# Side-chain substitutions in a minibinder against a TusA family sulfurtransferase

Target, a sulfurtransferase TusA family protein from Sphingomonadales: MNGGESLVDARGLLCPWPVLRLCRAAREMASAGAIRILADDPAAGREIAQLCVERGWKFAPDQAETDAFIVVIG

Starting minibinder, 87 residues: NKNPVKLNMDEILKVVEKWLEKKGISSSKRKRVISRVRKMLESLLSSDEISEIRKFYDYGRPSYVLILRFKDGGDPVYVSIKNFILQ

Predicted starting complex, target first:
């Protein structure tokens, strides 16, 4: 069951905006959960991964969509 | 009074340029990276969301990591500009 996933659409935004949008969405989560973030800046995946290491969040690219990343918080 | 956000931008760009020179990055690539960083800073400055942009000091040394703070609070966000340099 894949409930509780939030979507952040940051396509068309240059870094660091995808990371900033992700941080805002994480702050607004009431509890642990997953965020799917869409971002097409070539640097975004690396930036999101680095943020996840800093925050202790799990990170994975979505195998089905090249511009999508899954971030698990909590 | 001076605009604190404008002063932070010029200082950030000077730190980045010094760092690029120390790394031995060519003059033409330094110009491209500085242009990219300037565009990033301009988008942050034009936003209603960011109240502060500062250089991150790692062990008392300036570095290529920026500290960003949202106007409405929360933990600061650290952004590495290294990803624009080592593509």
């Amino acid at each position: 069951m894949n409930g509780g996933e939030s979507l952040v659409d940051a396509r068309g935004l240059l870094c660091p905006w995808p990371v900033l949008r992700l941080c805002r969405a994480a702050r607004e989560m009431a509890s642990a959960g997953a965020i799917r973030i869409l971002a097409d800046d070539p640097a975004a995946g690396r930036e999101i991964a680095q943020l996840c290491v800093e925050r202790g969040w799990k990170f994975a690219p979505d195998q089905a969509e090249t511009d999508a990343f899954i971030v698990v918080i909590g | 009074n001076k605009n604190p956000v404008k002063l932070n931008m010029d200082e950030i760009l000077k730190v980045v340029e010094k760092w690029l020179e120390k790394k031995g990055i060519s003059s033409s690539k330094r110009k491209r990276v500085i242009s990219r960083v300037r565009k990033m800073l301009e988008s942050l400055l034009s936003s209603d969301e960011i109240s502060e942009i500062r250089k991150f000091y790692d062990y008392g040394r300036p570095s290529y990591v920026l500290i960003l703070r949202f106007k409405d609070g929360g933990d600061p966000v650290y952004v590495s500009i290294k990803n624009f340099i080592l593509q």

The site on the target had a largely nonpolar centre of Cys15, Pro16, Trp17, Val19, Leu20 and Cys23. Around it lay basic residues (Arg21, Arg24, Arg27, Arg46, Arg55), acidic ones (Asp41, Glu47, Glu54) and Gln50. The binder met it with its second helix, its second and third strands, and the adjoining loops.

Every structure and outcome here was predicted, and no binding was measured. Each variant was made from, and compared with, the best design up to that point, called the template. All substitutions were in the binder.

## The third strand and the Trp17 region

The first variant changed lysine 2 to asparagine, methionine 9 to lysine, arginine 54 to phenylalanine and tyrosine 78 to asparagine, and it ranked about level with the starting design. Only position 78, on the third strand, engaged the target. Its tyrosine had rested against the target's Glu54, which the smaller asparagine only grazed. The ring therefore seemed dispensable, and the template was unchanged.

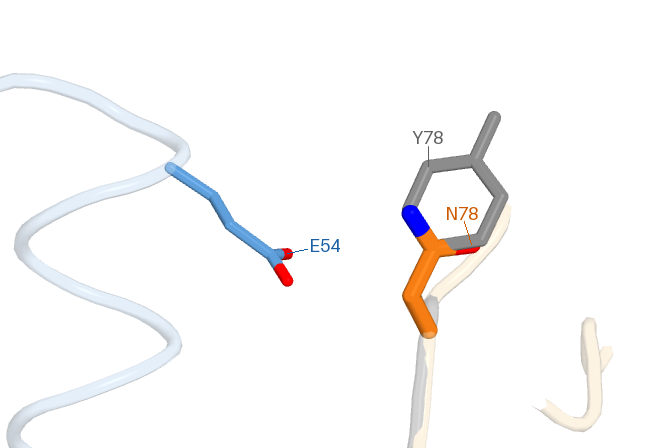
Tyrosine 78 to asparagine beside Glu54, with the old side chain in gray, the new one in orange and the target's residues in blue. These views use one predicted model apiece and draw its polar contacts as dashes; some don't hold up in repeat predictions, and the text doesn't count them.

Glutamate 49 to aspartate, valine 77 to alanine, tyrosine 78 to tryptophan and phenylalanine 84 to glycine together made binding far less likely, by the model. No reliable placement on the target emerged. In the template, Glu49 had lain against the target's Trp17 and formed salt bridges with Arg21 and Arg24. Val77 had covered the target's Leu20 and Cys23, and Phe84 its Cys15 and Ala43. Shortening all three may have removed too much contact, though no single substitution could be blamed.

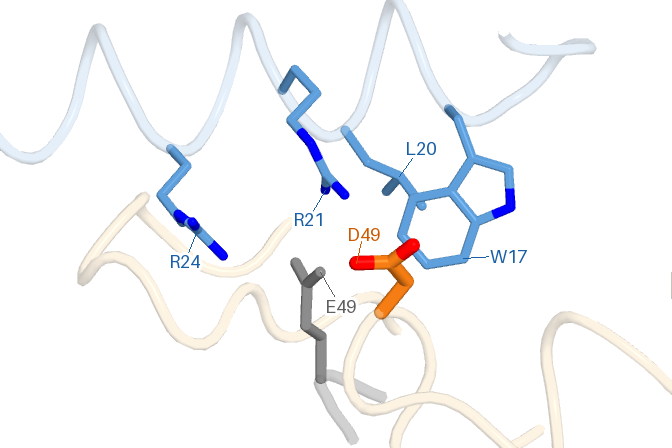
Glutamate 49 to aspartate, overlaid on the template's pose near the target's Trp17, Arg21 and Arg24.

A variant with leucine 44 to isoleucine, glutamate 49 to histidine, phenylalanine 70 to isoleucine and tyrosine 78 to phenylalanine ranked far worse. Its position on the target was also uncertain. Leu44, on the second helix, had fitted against the target's Pro16 and Trp17, and Phe70, on the second strand, against Leu20 and Cys23. Isoleucine branches close to the backbone and may have suited these surfaces poorly, while histidine lacked the negative charge that had paired with the arginines.

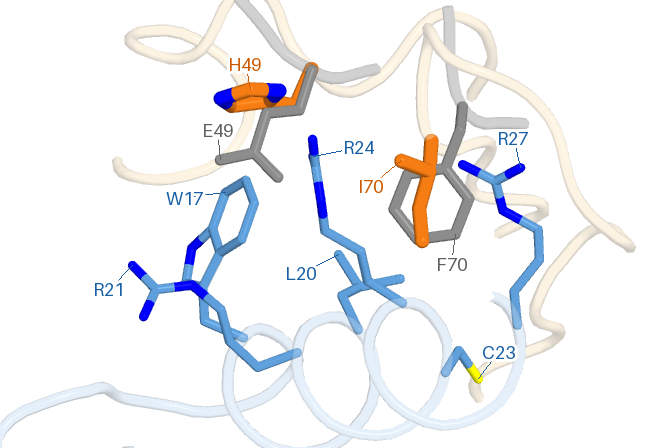
Phenylalanine 70 to isoleucine and glutamate 49 to histidine, with the target's Trp17, Leu20, Arg21, Cys23 and Arg24.

## The C-terminal segment and the Glu47 edge

Changing leucine 7 to glycine and serine 80 to asparagine left the ranking essentially where it was. Position 7 had no lasting contact with the target. Ser80 had only brushed the target's Glu47 and Gln50, and asparagine held neither. The binder's Asn83 lost its hydrogen bond to Glu47 without evident cost. Neither substitution was kept.

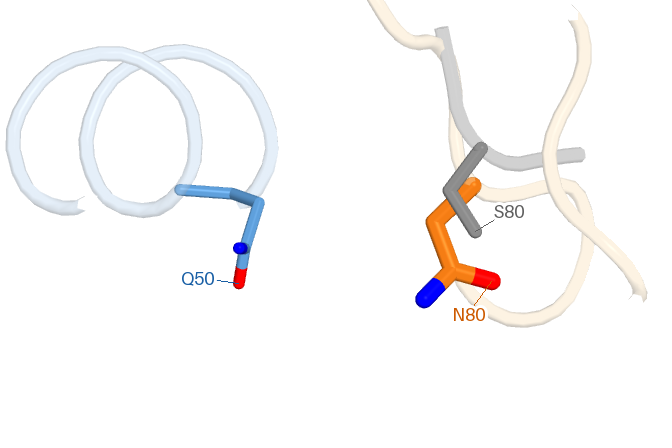
Serine 80 to asparagine near the target's Gln50.

The next variant combined lysine 39 to arginine, tyrosine 78 to asparagine, serine 80 to asparagine and phenylalanine 84 to glutamine, and it ranked better. Gln84 gave up the ring's contact with the target's Cys15 and Ala43 and hydrogen-bonded to Glu47, a natural partner for an amide. Arg39 just reached the target's Leu14, and both asparagines made only light contact. Hydrogen bonds from the binder's Gly73 backbone to Arg27 and from Asn83 to Glu47 disappeared.

Since each asparagine had already appeared in a neutral variant, the gain plausibly came from position 84, position 39 or the combination. All four substitutions entered the template.

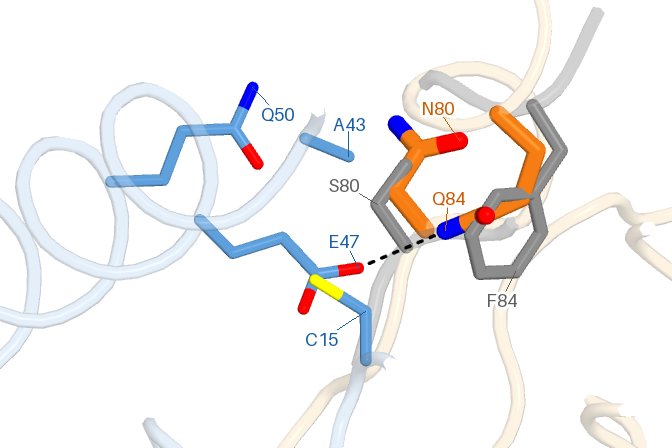
Phenylalanine 84 to glutamine and serine 80 to asparagine, with the target's Cys15, Ala43, Glu47 and Gln50.

With isoleucine 67 to glutamate, asparagine 78 to tyrosine, lysine 82 to glutamine and glutamine 84 to phenylalanine, the design was less likely to bind, by the model. The restored Phe84 could not hydrogen-bond to the target's Glu47 and only skimmed Cys15, and Tyr78 hardly met Glu54. The binder's Met40 also lost contact with Cys15. This fitted a preference for glutamine at 84, although positions 67 and 82, neither in steady contact, could have acted through the fold.

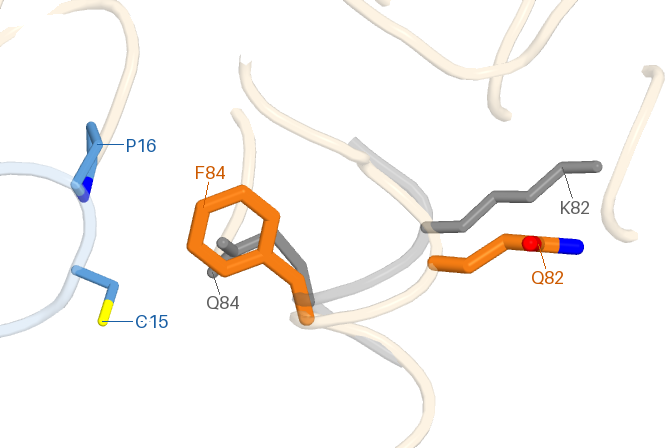
Glutamine 84 to phenylalanine and lysine 82 to glutamine, with the earlier binder overlaid on the new pose and the target's Cys15 and Pro16 drawn.

## The second helix, the sheet and the nonpolar centre

Arginine 36 to lysine, leucine 44 to glutamine, glutamate 49 to alanine and leucine 86 to isoleucine gave a variant that ranked far worse. The model could not settle on a binding arrangement. In the template, Arg36 had paired with the target's Asp41, and Glu49 with Arg21. The variant altered the first pair, removed the acid from the second and made position 44 polar where it had faced Pro16 and Trp17. Any of these could have mattered, whereas Leu86 had scarcely reached the target's Arg46.

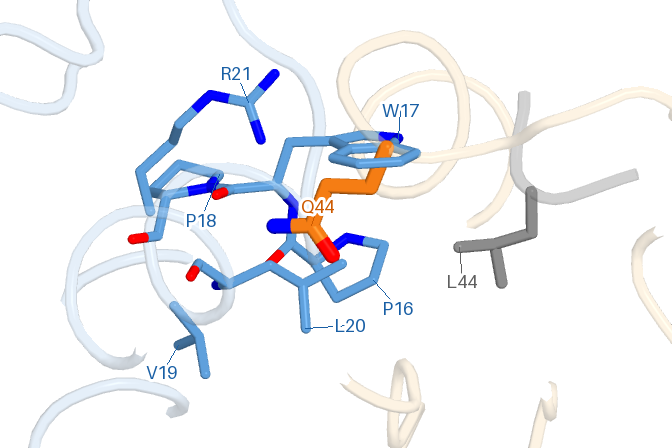
Leucine 44 to glutamine, overlaid on the template's pose beside the target's Pro16, Trp17 and Leu20.

Phenylalanine 70 to leucine with leucine 86 to proline was more likely to bind, by the model. Leu70 kept the contact with the target's Leu20, so an aromatic ring appeared unnecessary there. Pro86 dropped the faint contact with Arg46. Elsewhere, the binder's Glu49 settled against Trp17, while Asn83 stopped resting on Arg46. These small shifts did not clearly explain the gain. Both substitutions were carried forward.

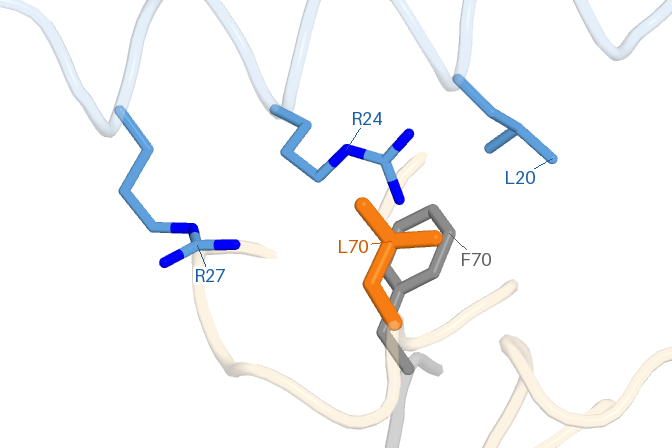
Phenylalanine 70 to leucine, with the target's Leu20, Arg24 and Arg27.

A variant carrying arginine 32 to lysine and lysine 55 to isoleucine ranked far better. Neither position held a steady contact with the target before or after, yet the interface rearranged. The binder's Arg61 formed a salt bridge with the target's Glu54, Asn78 hydrogen-bonded to the same glutamate, and Leu68 reached Pro16. Contacts from Ile50 to Trp17, Leu70 to Leu20 and Val77 to Cys23 were lost.

Isoleucine favors strands, so at position 55 in the first strand it may have steadied the sheet, but it was not tested apart from Lys32 on the second helix. This variant became the template.

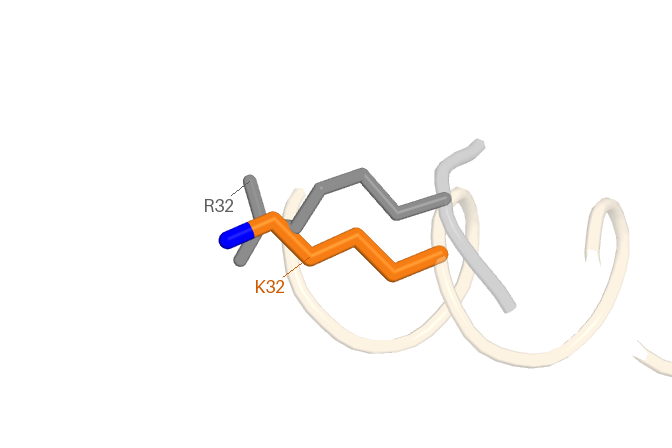
Arginine 32 to lysine, with no target residue near enough to be drawn.

## The polar rim from Asp41 to Glu54

Arginine 39 to serine, arginine 61 to tyrosine, asparagine 80 to serine and glutamine 84 to phenylalanine, taken together, ranked worse. Tyr61 exchanged the salt bridge with the target's Glu54 for a hydrogen bond and close contact with Gln50. Ser80 also bonded to Gln50, in place of a backbone bond to Glu47, and Ser39 fell short of Leu14. Phe84 lay against Cys15, Ala43 and Glu47, which glutamine had only brushed. The added contacts apparently did not repay the losses, which included the binder's Leu68 leaving Leu20.

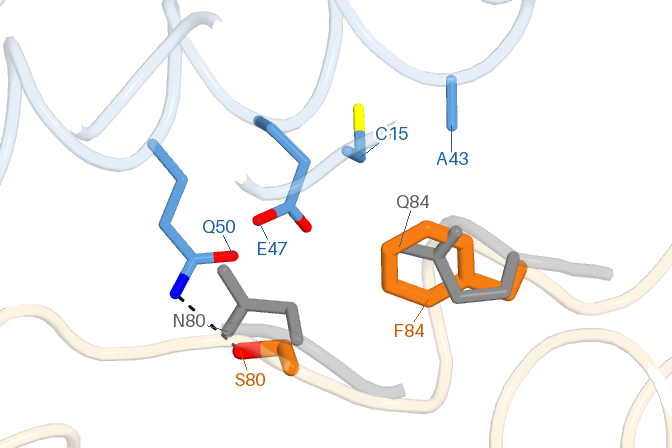
Glutamine 84 to phenylalanine and asparagine 80 to serine, with the target's Cys15, Ala43, Glu47 and Gln50.

By the model, arginine 36 to lysine plus methionine 40 to tryptophan was far less likely to bind. Lysine kept the charge but not the salt bridge to the target's Asp41, perhaps for lack of arginine's reach and broad guanidinium group. Met40 had lain across Cys15 and Pro16, while Trp40 kept Pro16 and hydrogen-bonded to the Cys15 backbone. The binder's Ser43 lost its bond to Trp17 and Asn78 left Glu54, suggesting that the bulky ring may have shifted the binder.

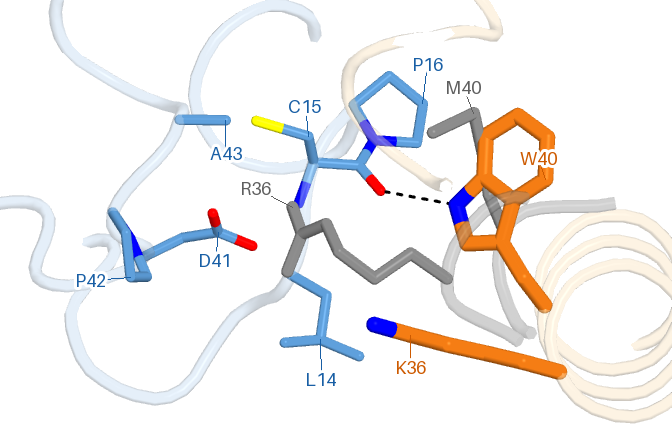
Methionine 40 to tryptophan and arginine 36 to lysine, with the target's Cys15, Pro16 and Asp41.

## Around Leu20 and the flanking charges

The pair glutamate 49 to arginine and valine 77 to leucine ranked far worse. Arg49 lost both the contact with the target's Trp17 and the salt bridge to Arg21, and it brought a positive charge close to Arg24. Leu77 added Val19 to its contact with Leu20. However, the binder's Leu68 left Leu20, the Pro76 backbone lost its hydrogen bond to Arg55, and Arg61 parted from Glu54. Repulsion and crowding were both plausible causes.

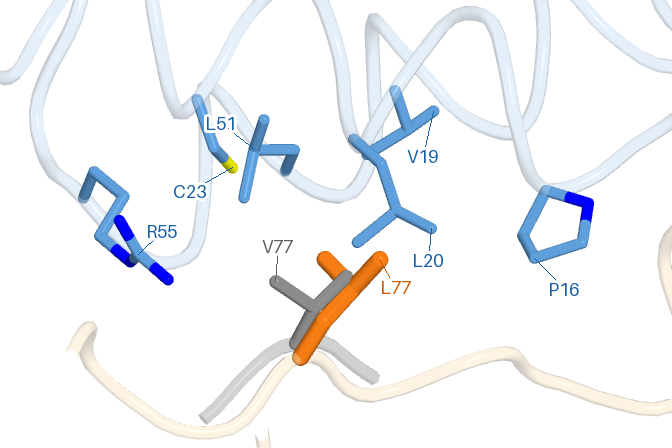
Valine 77 to leucine, with the target's Val19, Leu20, Cys23 and Arg55.

Substituting arginine 36 to tyrosine and aspartate 75 to serine lowered the likelihood of binding, by the model. Tyr36 lay against the target's Leu14 and Cys15 and hydrogen-bonded to Asp41 and the Cys15 backbone, but a neutral ring could not form the salt bridge. Position 75 remained at the fringe of Arg55, now without a complementary charge. The binder's Asn78 and Asn80 also loosened from Glu54 and Glu47. Charge pairing seemed worth more here than added surface.

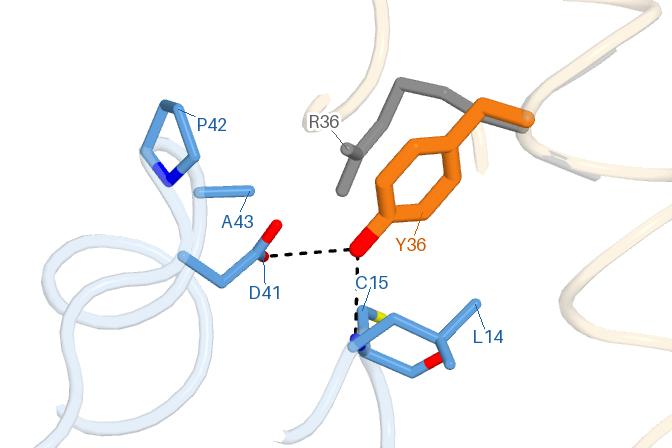
Arginine 36 to tyrosine, with the target's Leu14, Cys15 and Asp41.

Leucine 44 to phenylalanine with leucine 68 to valine ranked far worse. Phe44 still met the target's Pro16 and Trp17, while the shorter Val68 kept Leu20 but no longer reached Pro16. Neighboring binder residues gained nonpolar contacts, yet Asn78 and Asn80 lost their hydrogen bonds to Glu54 and Glu47. Reshaping the centre may have pulled the binder away from the acidic rim.

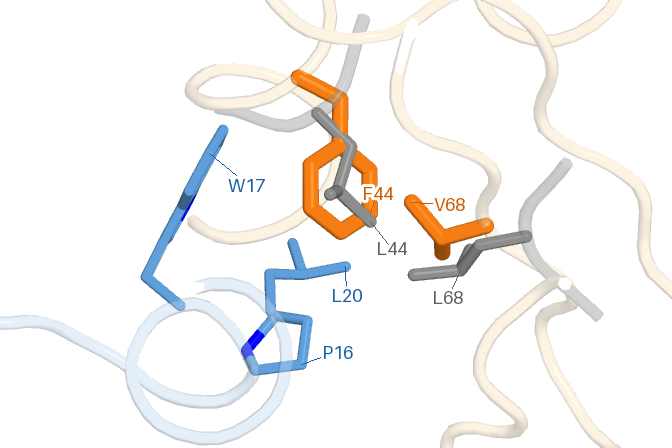
Leucine 44 to phenylalanine and leucine 68 to valine, with the target's Pro16, Trp17 and Leu20.

The variant with valine 77 to tyrosine and isoleucine 85 to histidine was much less likely to bind, by the model. Position 85 stayed marginal to the target's Arg46. Tyr77 spread across Pro16, Val19 and Leu20, while the binder's Leu68 lost Pro16 and Leu20 and the Pro76 backbone released Arg55. The large ring appeared to win its contacts at its neighbors' expense.

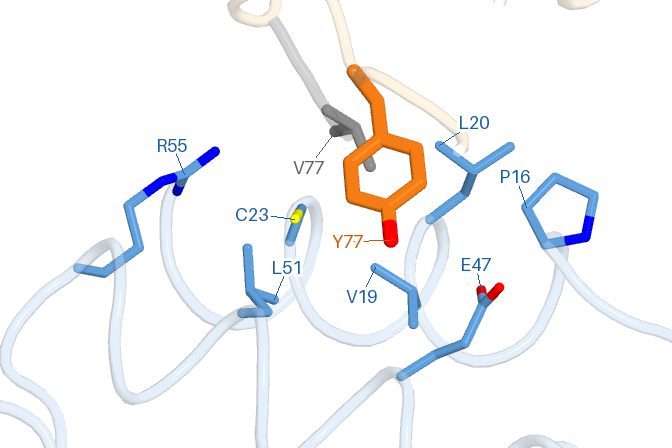
Valine 77 to tyrosine, with the target's Pro16, Val19, Leu20 and Arg55.

When valine 77 to leucine was paired with glutamine 84 to isoleucine, the design ranked far worse. Ile84 rested on the target's Cys15 but offered no polar group to Glu47. Leu77 again touched Val19 and Leu20, and again the binder's Leu68 lost Leu20. That loss had accompanied every enlargement of position 77, which pointed to limited room, although isoleucine may have contributed.

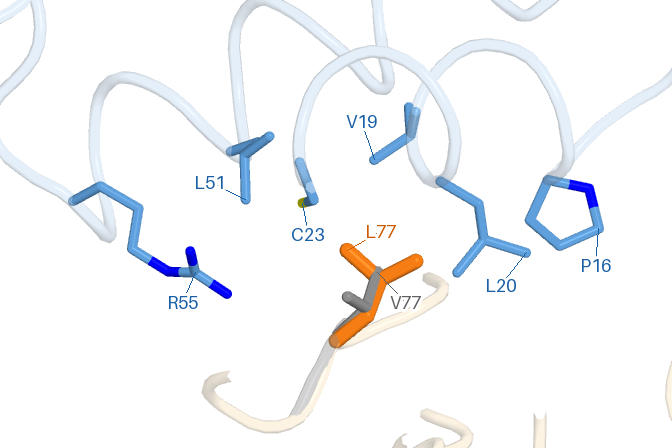
Valine 77 to leucine, shown among the target's Pro16, Val19, Leu20 and Cys23.

## Position 80 and Gln50

Aspartate 10 to glutamate with asparagine 80 to serine ranked about the same as the template. Position 10 made no steady contact. Ser80 kept the backbone hydrogen bond to the target's Glu47 and added one to Gln50. The binder's Arg61 and Asn83 also bonded to Gln50, and Gln84 to Glu47. These extra bonds brought no evident benefit, perhaps because exposed polar groups bond as readily with water. The template was retained.

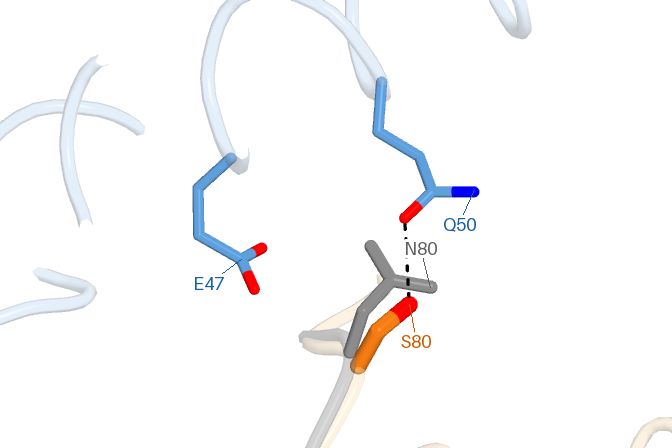
Asparagine 80 to serine, with the target's Glu47 and Gln50.

## What the target favored

The best design overall was the template formed by arginine 32 to lysine and lysine 55 to isoleucine. It also carried Arg39, Leu70, Asn78, Asn80, Gln84 and Pro86. It ranked far better than the start, and its interface was predicted with confidence.

Final sequence: NKNPVKLNMDEILKVVEKWLEKKGISSSKRKKVISRVRRMLESLLSSDEISEIRIFYDYGRPSYVLILRLKDGGDPVNVNIKNQIPQ

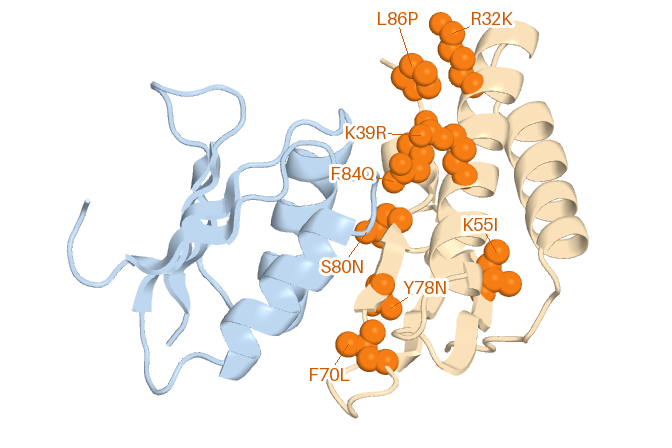
The whole final complex, with the target in pale blue, the binder in pale orange and the side chains that differ from the start as orange spheres.

Because substitutions always came in groups, the preferences at single positions remained inferences. At the centre, the predictions favored medium-sized nonpolar side chains on the binder: Met40 over the target's Cys15 and Pro16, Leu44 against Pro16 and Trp17, Leu68 across Pro16 and Leu20, and Val77 on Leu20, with Val79 also covering Pro16. Every variant that altered position 40, 44, 68 or 77 ranked far worse, whether the new residue was larger, smaller, differently branched or polar.

Around that centre, the predictions favored long, complementary charges: the binder's Arg36 for Asp41, Glu49 for Arg21 and Arg61 for Glu54, alongside Asp72 facing Arg27. Hydrogen bonds from Ser43 to Trp17, Asn78 to Glu54, the Pro76 backbone to Arg55, and Asn80 and Asn83 to Glu47 completed the rim. Position 80 accepted serine or asparagine, and position 84 fared best as glutamine.

The things to avoid, by the model, were extra bulk over Pro16 and Leu20, a positive charge at binder position 49, and shorter or neutral replacements for Arg36 and Glu49, even where a replacement added contacts.